# Mutating a minibinder against glutathione reductase

The starting design is a 71-residue minibinder that rests its N-terminal loop and its first and third helices against glutathione reductase from Bacillota.

Starting design: RRRRERFEFTDEQLEQMKEISRNVDISDLSDDEALEEILDYARENFPEHYEELKEIIEGNLEALVYMMRRR

Target: MENLFEQIRAFLSAPTENADEFDASDALIWVDWGEEDDAVLGYLNDVLPEAAQIDYECTDSAEERGFDILLKVDGAAHAIPYAADAADRDTTLKAAQEYLAPMYEIRWYMGSLGSDTLAFCVLQAEQWRRLAQEFGAETLDYYFAPIDADSKMFEMDADEVFDLLEQRKQ

A model of the two together, with the target as the first chain:
């Protein structure tokens, strides 16, 4: 994860100048708006060390969505709390963040807003704290938004996306 | 993992896209039908800006239809 940390740190040193280079970096996990939710967990695991990888299992469900994803923690399995009719990426990401806490944090790369995909970064919580120390917590959160229960990302409608884009142009 | 295409919206383009999203109902349409209805609205209501809007709409169609269906 030190390589991902250094790529994010390099971006934060000059965000406007480094945005194009950062878009090509290994630090970004790109997720389509309609992406399959088990694929999102797979993408997170591709950047996590083996010992920290999310232990999940896809199963059939009687609900309209047809499936569940179970997260396995300490020998117990917990279903991601999807709505009956559909899975969604926000619920998947919030469950993944809860699974990884307190050692790892997923953050939403805000430069991905206004594209056909959204991008995310994963670092150790300590690495995010080091970035907050170096660049300021307000600057860090501006570019890399934390994911919590109130986060709205893929659940935004078009008005919300365009309003947020307009707000961020200031 | 996939590199996205980035669009930078002018303030005018943002207002035009907001109007399109509010006034075109695509909830019962296929993606192809949705594209047609969105482009028809843009052509009719923003003829001077249509070619620019068309590029934005076609370049972001999957995301746009997804977020418009959520309302």
């Amino acid at each position: 994860m030190e390589n991902l940390f250094e790529q994010i740190r390099a971006f934060l040193s000059a965000p406007t100048e480094n945005a194009d280079e950062f878009d090509a970096s290994d630090a970004l996990i790109w997720v389509d708006w309609g992406e399959e939710d088990d694929a999102v967990l797979g993408y997170l695991n591709d950047v996590l060390p083996e010992a920290a990888q999310i232990d999940y299992e896809c199963t059939d469900s009687a609900e309209e969505r047809g499936f569940d994803i179970l997260l396995k923690v300490d020998g117990a399995a917990h279903a991601i709390p999807y709505a009956a009719d559909a899975a969604d990426r926000d619920t998947t990401l919030k469950a993944a963040q809860e699974y990884l806490a307190p050692m790892y944090e997923i953050r939403w790369y805000m430069g991905s807003l206004g594209s056909d995909t959204l991008a995310f970064c994963v670092l150790q919580a300590e690495q995010w704290r080091r970035l907050a120390q170096e660049f300021g917590a307000e600057t860090l959160d501006y570019y890399f938004a934390p994911i919590d229960a109130d986060s709205k990302m893929f659940e935004m409608d078009a008005d919300e996306v365009f309003d947020l884009l307009e707000q961020r142009k200031q | 993992r996939r590199r996205r295409e980035r669009f930078e919206f002018t303030d005018e383009q943002l207002e035009q896209m907001k109007e399109i999203s509010r006034n075109v109902d695509i909830s019962d349409l296929s993606d192809d039908e949705a594209l047609e209805e969105i482009l028809d609205y843009a052509r009719e209501n923003f003829p001077e800006h249509y070619e620019e809007l068309k590029e934005i709409i076609e370049g972001n169609l999957e995301a746009l239809v997804y977020m418009m269906r959520r309302r």

The binder's loop lies over target W30. Helix 1 meets the target helix bearing F162, L165 and several acidic residues, while helix 3 reaches target W33, D116 and A158. All structures, and the effect of every mutation, come from a model's predictions rather than from measurement. Each mutant is built on the best design so far and compared with it.

## The helices and the loop beside them

Q: What does E15->Q + A63->S do?

A: The pair is predicted to destabilize the complex and is dropped. In helix 1, Q15 turns a repulsion with target E166 into a hydrogen bond. In helix 3, the more polar S63 stays against target D116 but leaves target W33, a loss that may outweigh that gain.

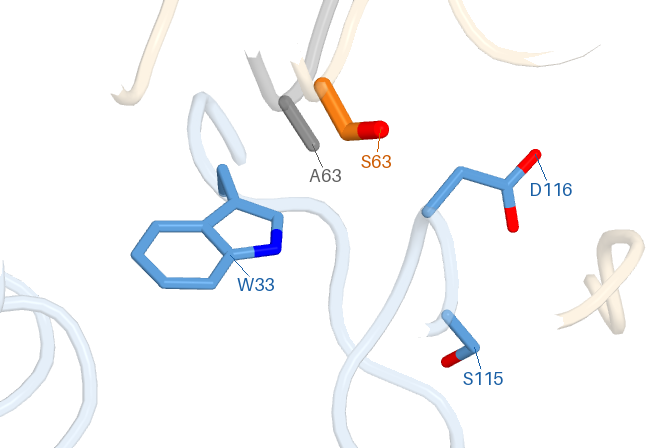
A63->S near target W33, S115 and D116, with the old side chain gray, the new one orange and target residues blue. These views use one predicted model apiece and draw its polar contacts as dashes; a bond that most other predictions lack is treated as absent in the text.

Q: How does G59->A + N60->D + L64->F, all in helix 3, fare?

A: By the model, this mutant is less likely to bind, so it is discarded. F64 meets target F162 as leucine did, but positions 59 and 60 lose their faint contact with the loop around target D116, which may repel the new aspartate. Binder Y66 also loses target G34 and R89.

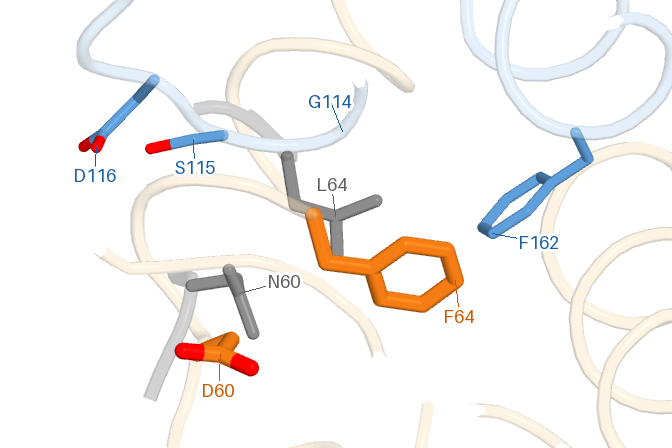
N60->D + L64->F with target G114, S115, D116 and F162.

Q: What follows from R1->A + F7->W in the loop?

A: Predicted stability hardly changes, and the starting design stays. W7 lies against target G114, S115 and F162 and forms a backbone hydrogen bond with G114, while A1 gives up arginine's contact with target W30. Gain and loss may cancel.

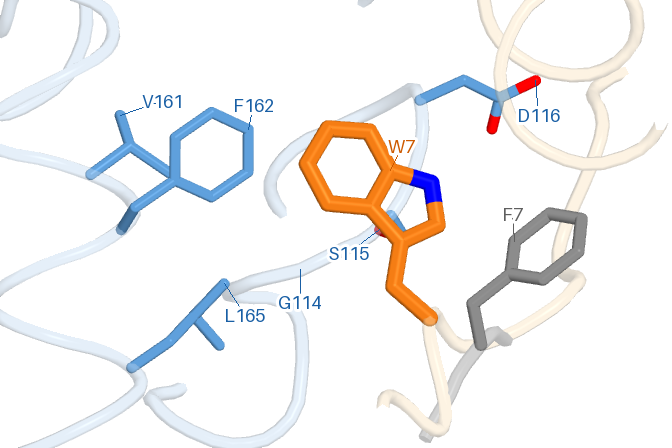
F7->W with target G114, S115 and F162.

Q: What about E5->Y + D11->S + M67->Y?

A: Together they are predicted to stabilize the complex, and all three are carried forward. In helix 3, Y67 leaves target W33 for G114 and S115, hydrogen bonding to the latter's backbone while keeping target D157, A158 and V161. Positions 5 and 11 make little contact before or after, so Y67 is a plausible cause, though it is not tested alone.

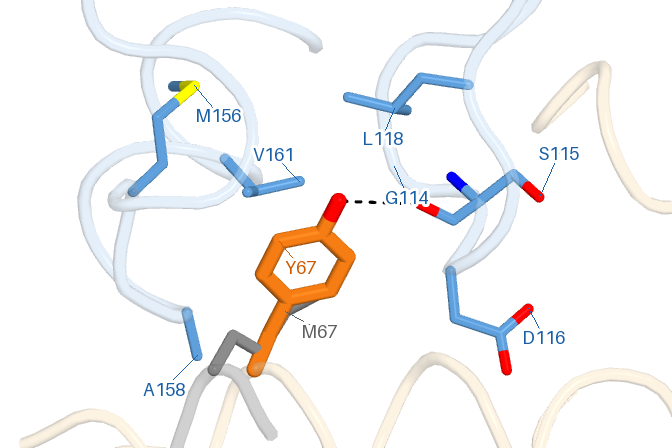
M67->Y with target G114, S115, A158 and V161.

Q: How does the complex respond to R2->E + L14->E?

A: The model predicts destabilization, and neither mutation is kept. Position 2 stays peripheral. In helix 1, E14 gains target F162 and a salt bridge to target K169, but loses leucine's contact with target L165 and brings negative charge near target E166. A carboxylate probably suits this partly greasy, partly acidic patch poorly.

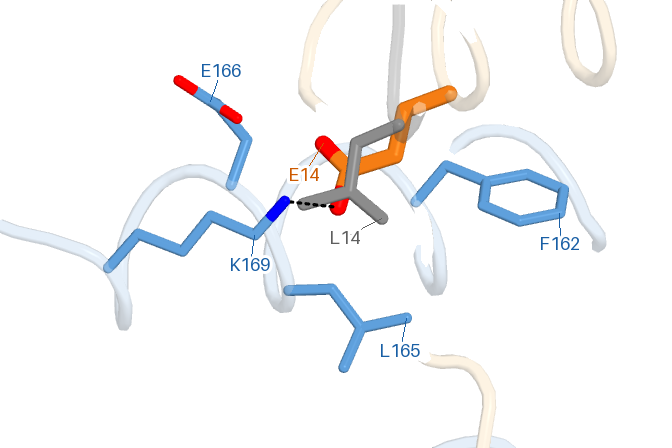
L14->E with target F162, L165, E166 and K169.

Q: What is the effect of R3->P + R70->L?

A: This mutant is less likely to bind, by the model, and is set aside. P3 gains contact with target W30. In helix 3, however, L70 retains only target D157, losing arginine's salt bridge to target E155 and hydrogen bonds to the backbone of target F154 and M156. Those polar links may matter more than the gain.

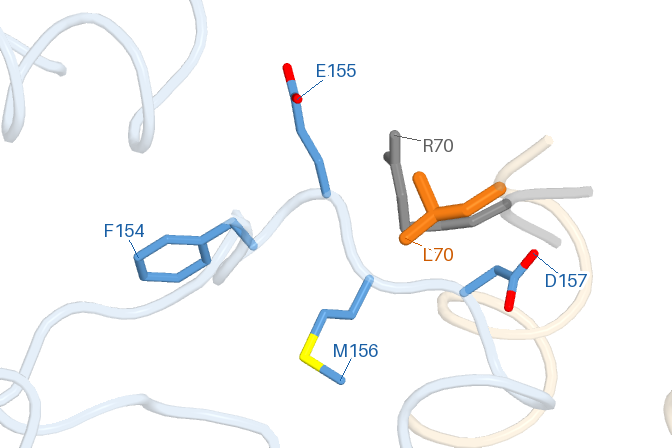
R70->L with target F154, E155, M156 and D157.

Q: Where does E62->N + Y67->F lead?

A: It is predicted to destabilize the complex and is dropped. N62 removes a repulsion with target D116, but F67, lacking the hydroxyl, loses the hydrogen bond to target S115 and the contact with target D157. Binder R70's bonds to the target backbone also vanish, so tyrosine may help position helix 3.

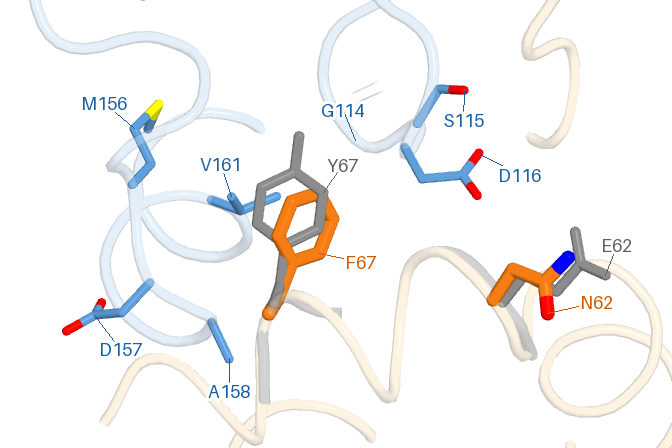
E62->N + Y67->F with target G114, S115, D116, D157 and A158.

Q: What happens with F7->P + Y67->M?

A: Binding becomes less likely, by the model, so the best design so far stands. P7 touches target S115, where phenylalanine had no lasting contact. M67 returns to target W33 but surrenders target G114, S115 and D157. Either mutation could be responsible.

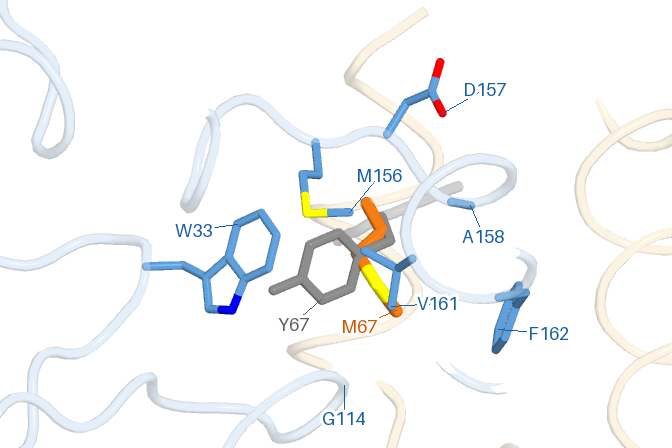
Y67->M with target W33, G114, D157 and A158.

## The N-terminal loop and the start of helix 1

Q: And R3->P + Y67->M?

A: This combination is predicted to stabilize the complex and becomes the best design so far. The binder shifts: P3 settles on target W30 and S115, where arginine had no stable contact, and M67 trades target G114 and S115 for W33. Binder R1 gains backbone hydrogen bonds to target W30 and T117, plus a salt bridge to target D32.

Proline may stiffen the loop into a shape that fits. Both mutations also appear in losing mutants, so their partners seem to matter.

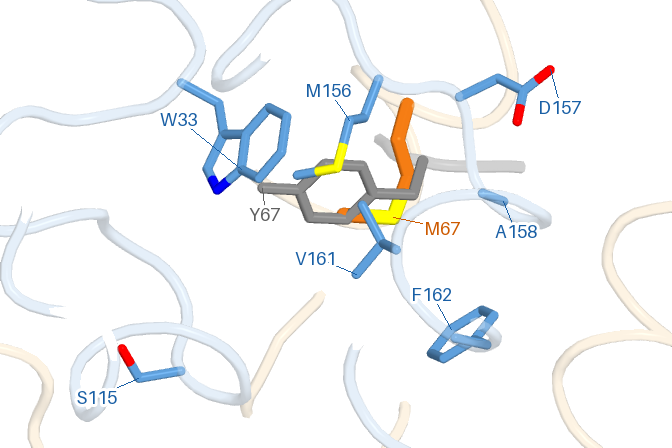
Y67->M with target W33, S115, D157 and A158.

Q: What does R2->V + P3->S do?

A: The mutant is far less likely to bind, by the model, and is rejected. V2 loses arginine's hydrogen bonds to the backbone of target A24 and S25, and neither new residue sits firmly on target W30. Binder R1's backbone bonds go too, suggesting that these residues hold on as a unit.

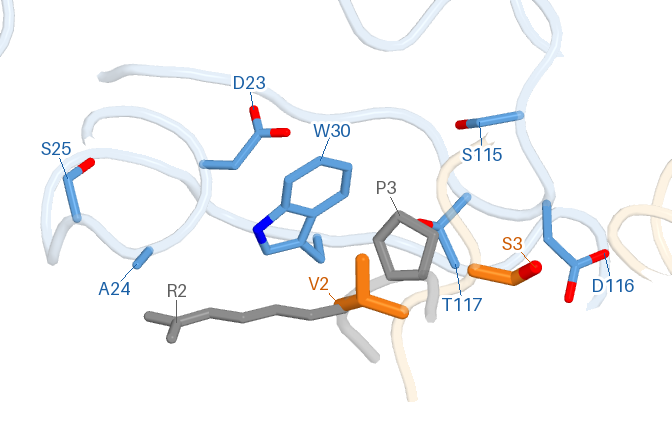
R2->V + P3->S with target A24, S25, W30, S115 and T117.

Q: How does P3->R + F7->Y fare?

A: Strong destabilization is predicted, so both are dropped. R3 only grazes target W30 and D116, and binder R1 again loses its backbone bonds. Position 7 has little contact either way, which points to the missing proline without proving it responsible.

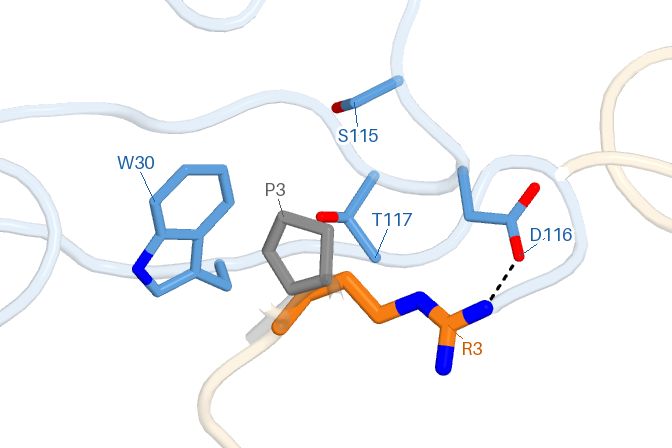
P3->R with target W30, S115, D116 and T117.

Q: What comes of F9->G + G59->N?

A: By the model, binding is much less likely, and the mutant is discarded. G9 keeps the backbone hydrogen bond to target K169 but has no ring to cover target G114 and L165, and it may loosen the loop. N59 finds no lasting partner, and binder R1's backbone bonds disappear.

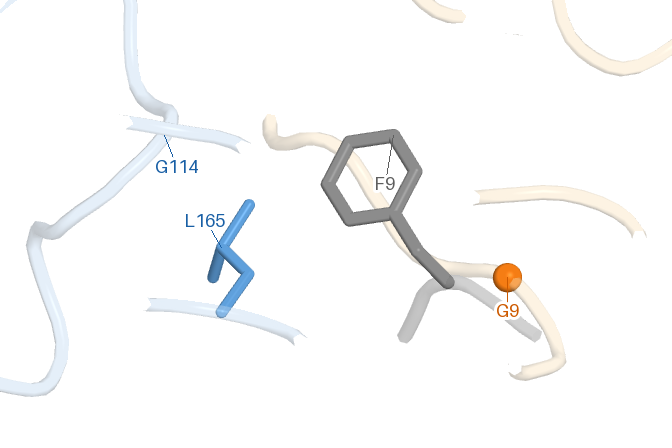
F9->G with target G114 and L165.

Q: What about S11->G + L14->Y?

A: The pair is predicted to destabilize the complex greatly and is not kept. G11 loses serine's hydrogen bond to target E166. Y14 keeps leucine's partners and adds target K169, but binder F9 leaves target G114 and L165 as binder F7 moves in. The larger ring may crowd the loop, or glycine may weaken the helix.

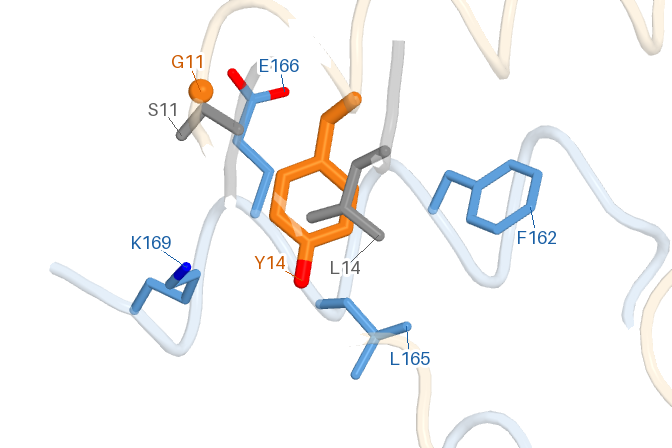
S11->G + L14->Y with target F162, L165, E166 and K169.

## Around target F162

Q: What is the effect of N60->M + M68->I in helix 3?

A: This mutant is more likely to bind, by the model, and both mutations are kept. N60 touched target S115 and hydrogen bonded to the backbone of target D116; M60 instead lies against target G114, D116 and F162. I68 makes no lasting contact, so methionine's nonpolar reach to the aromatic ring is the likelier explanation, though it is not isolated.

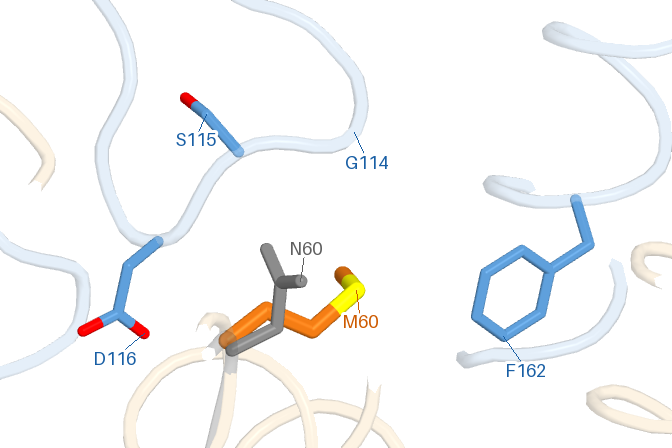
N60->M with target G114, S115, D116 and F162.

Q: What follows from K18->M + Y66->F?

A: The model finds binding about equally likely, and the best design so far stays. In helix 1, M18 keeps target F162 but loses target D159 and the salt bridge to target D163. In helix 3, F66 covers target W33 and G34 as tyrosine did. The bridge and hydroxyl seem dispensable, unless opposing effects cancel.

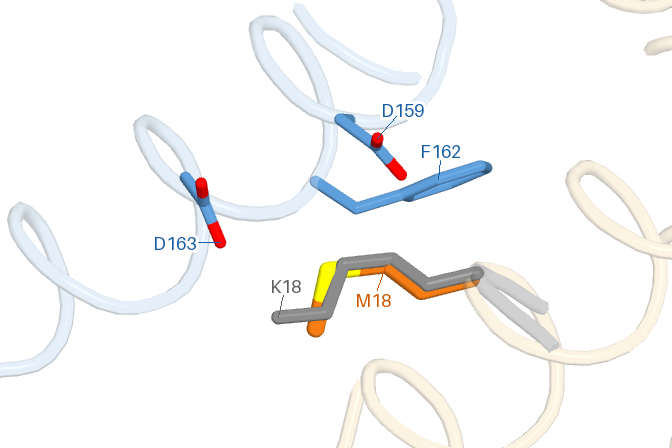
K18->M with target D159, F162 and D163.

## The whole interface

The best design overall carries R3->P + E5->Y + D11->S + N60->M + M68->I. By the model, it is far more likely to bind than the starting design, and its interface is predicted with confidence.

Final design: RRPRYRFEFTSEQLEQMKEISRNVDISDLSDDEALEEILDYARENFPEHYEELKEIIEGMLEALVYMIRRR

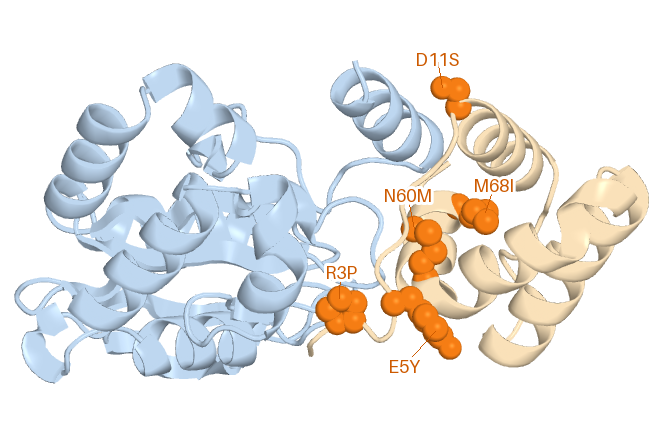
The final complex, with the target pale blue, the binder pale orange and side chains that differ from the start as orange spheres.

The predictions favor a binder loop with R2 and P3 on target W30, and R1 hydrogen bonding through its backbone. They favor nonpolar side chains over target F162 and L165, supplied by binder F9, L14, M17, M60 and L64. Near target W33, they favor a small A63, an aromatic ring at binder position 66, and M67, although tyrosine at 67 serves in the earlier pose. Around the edge, binder R1, R6, R22, R70 and R71 complement acidic target residues, and binder S11 hydrogen bonds to target E166.

Because mutations come in groups, the warnings are inferences. The predictions argue against replacing binder P3, stripping the ring from position 9, putting charge or bulk at 14, adding an acid at 60, or using leucine at 70. Relieving a charge repulsion brings no predicted benefit in the mutants that also lose contacts along helix 3.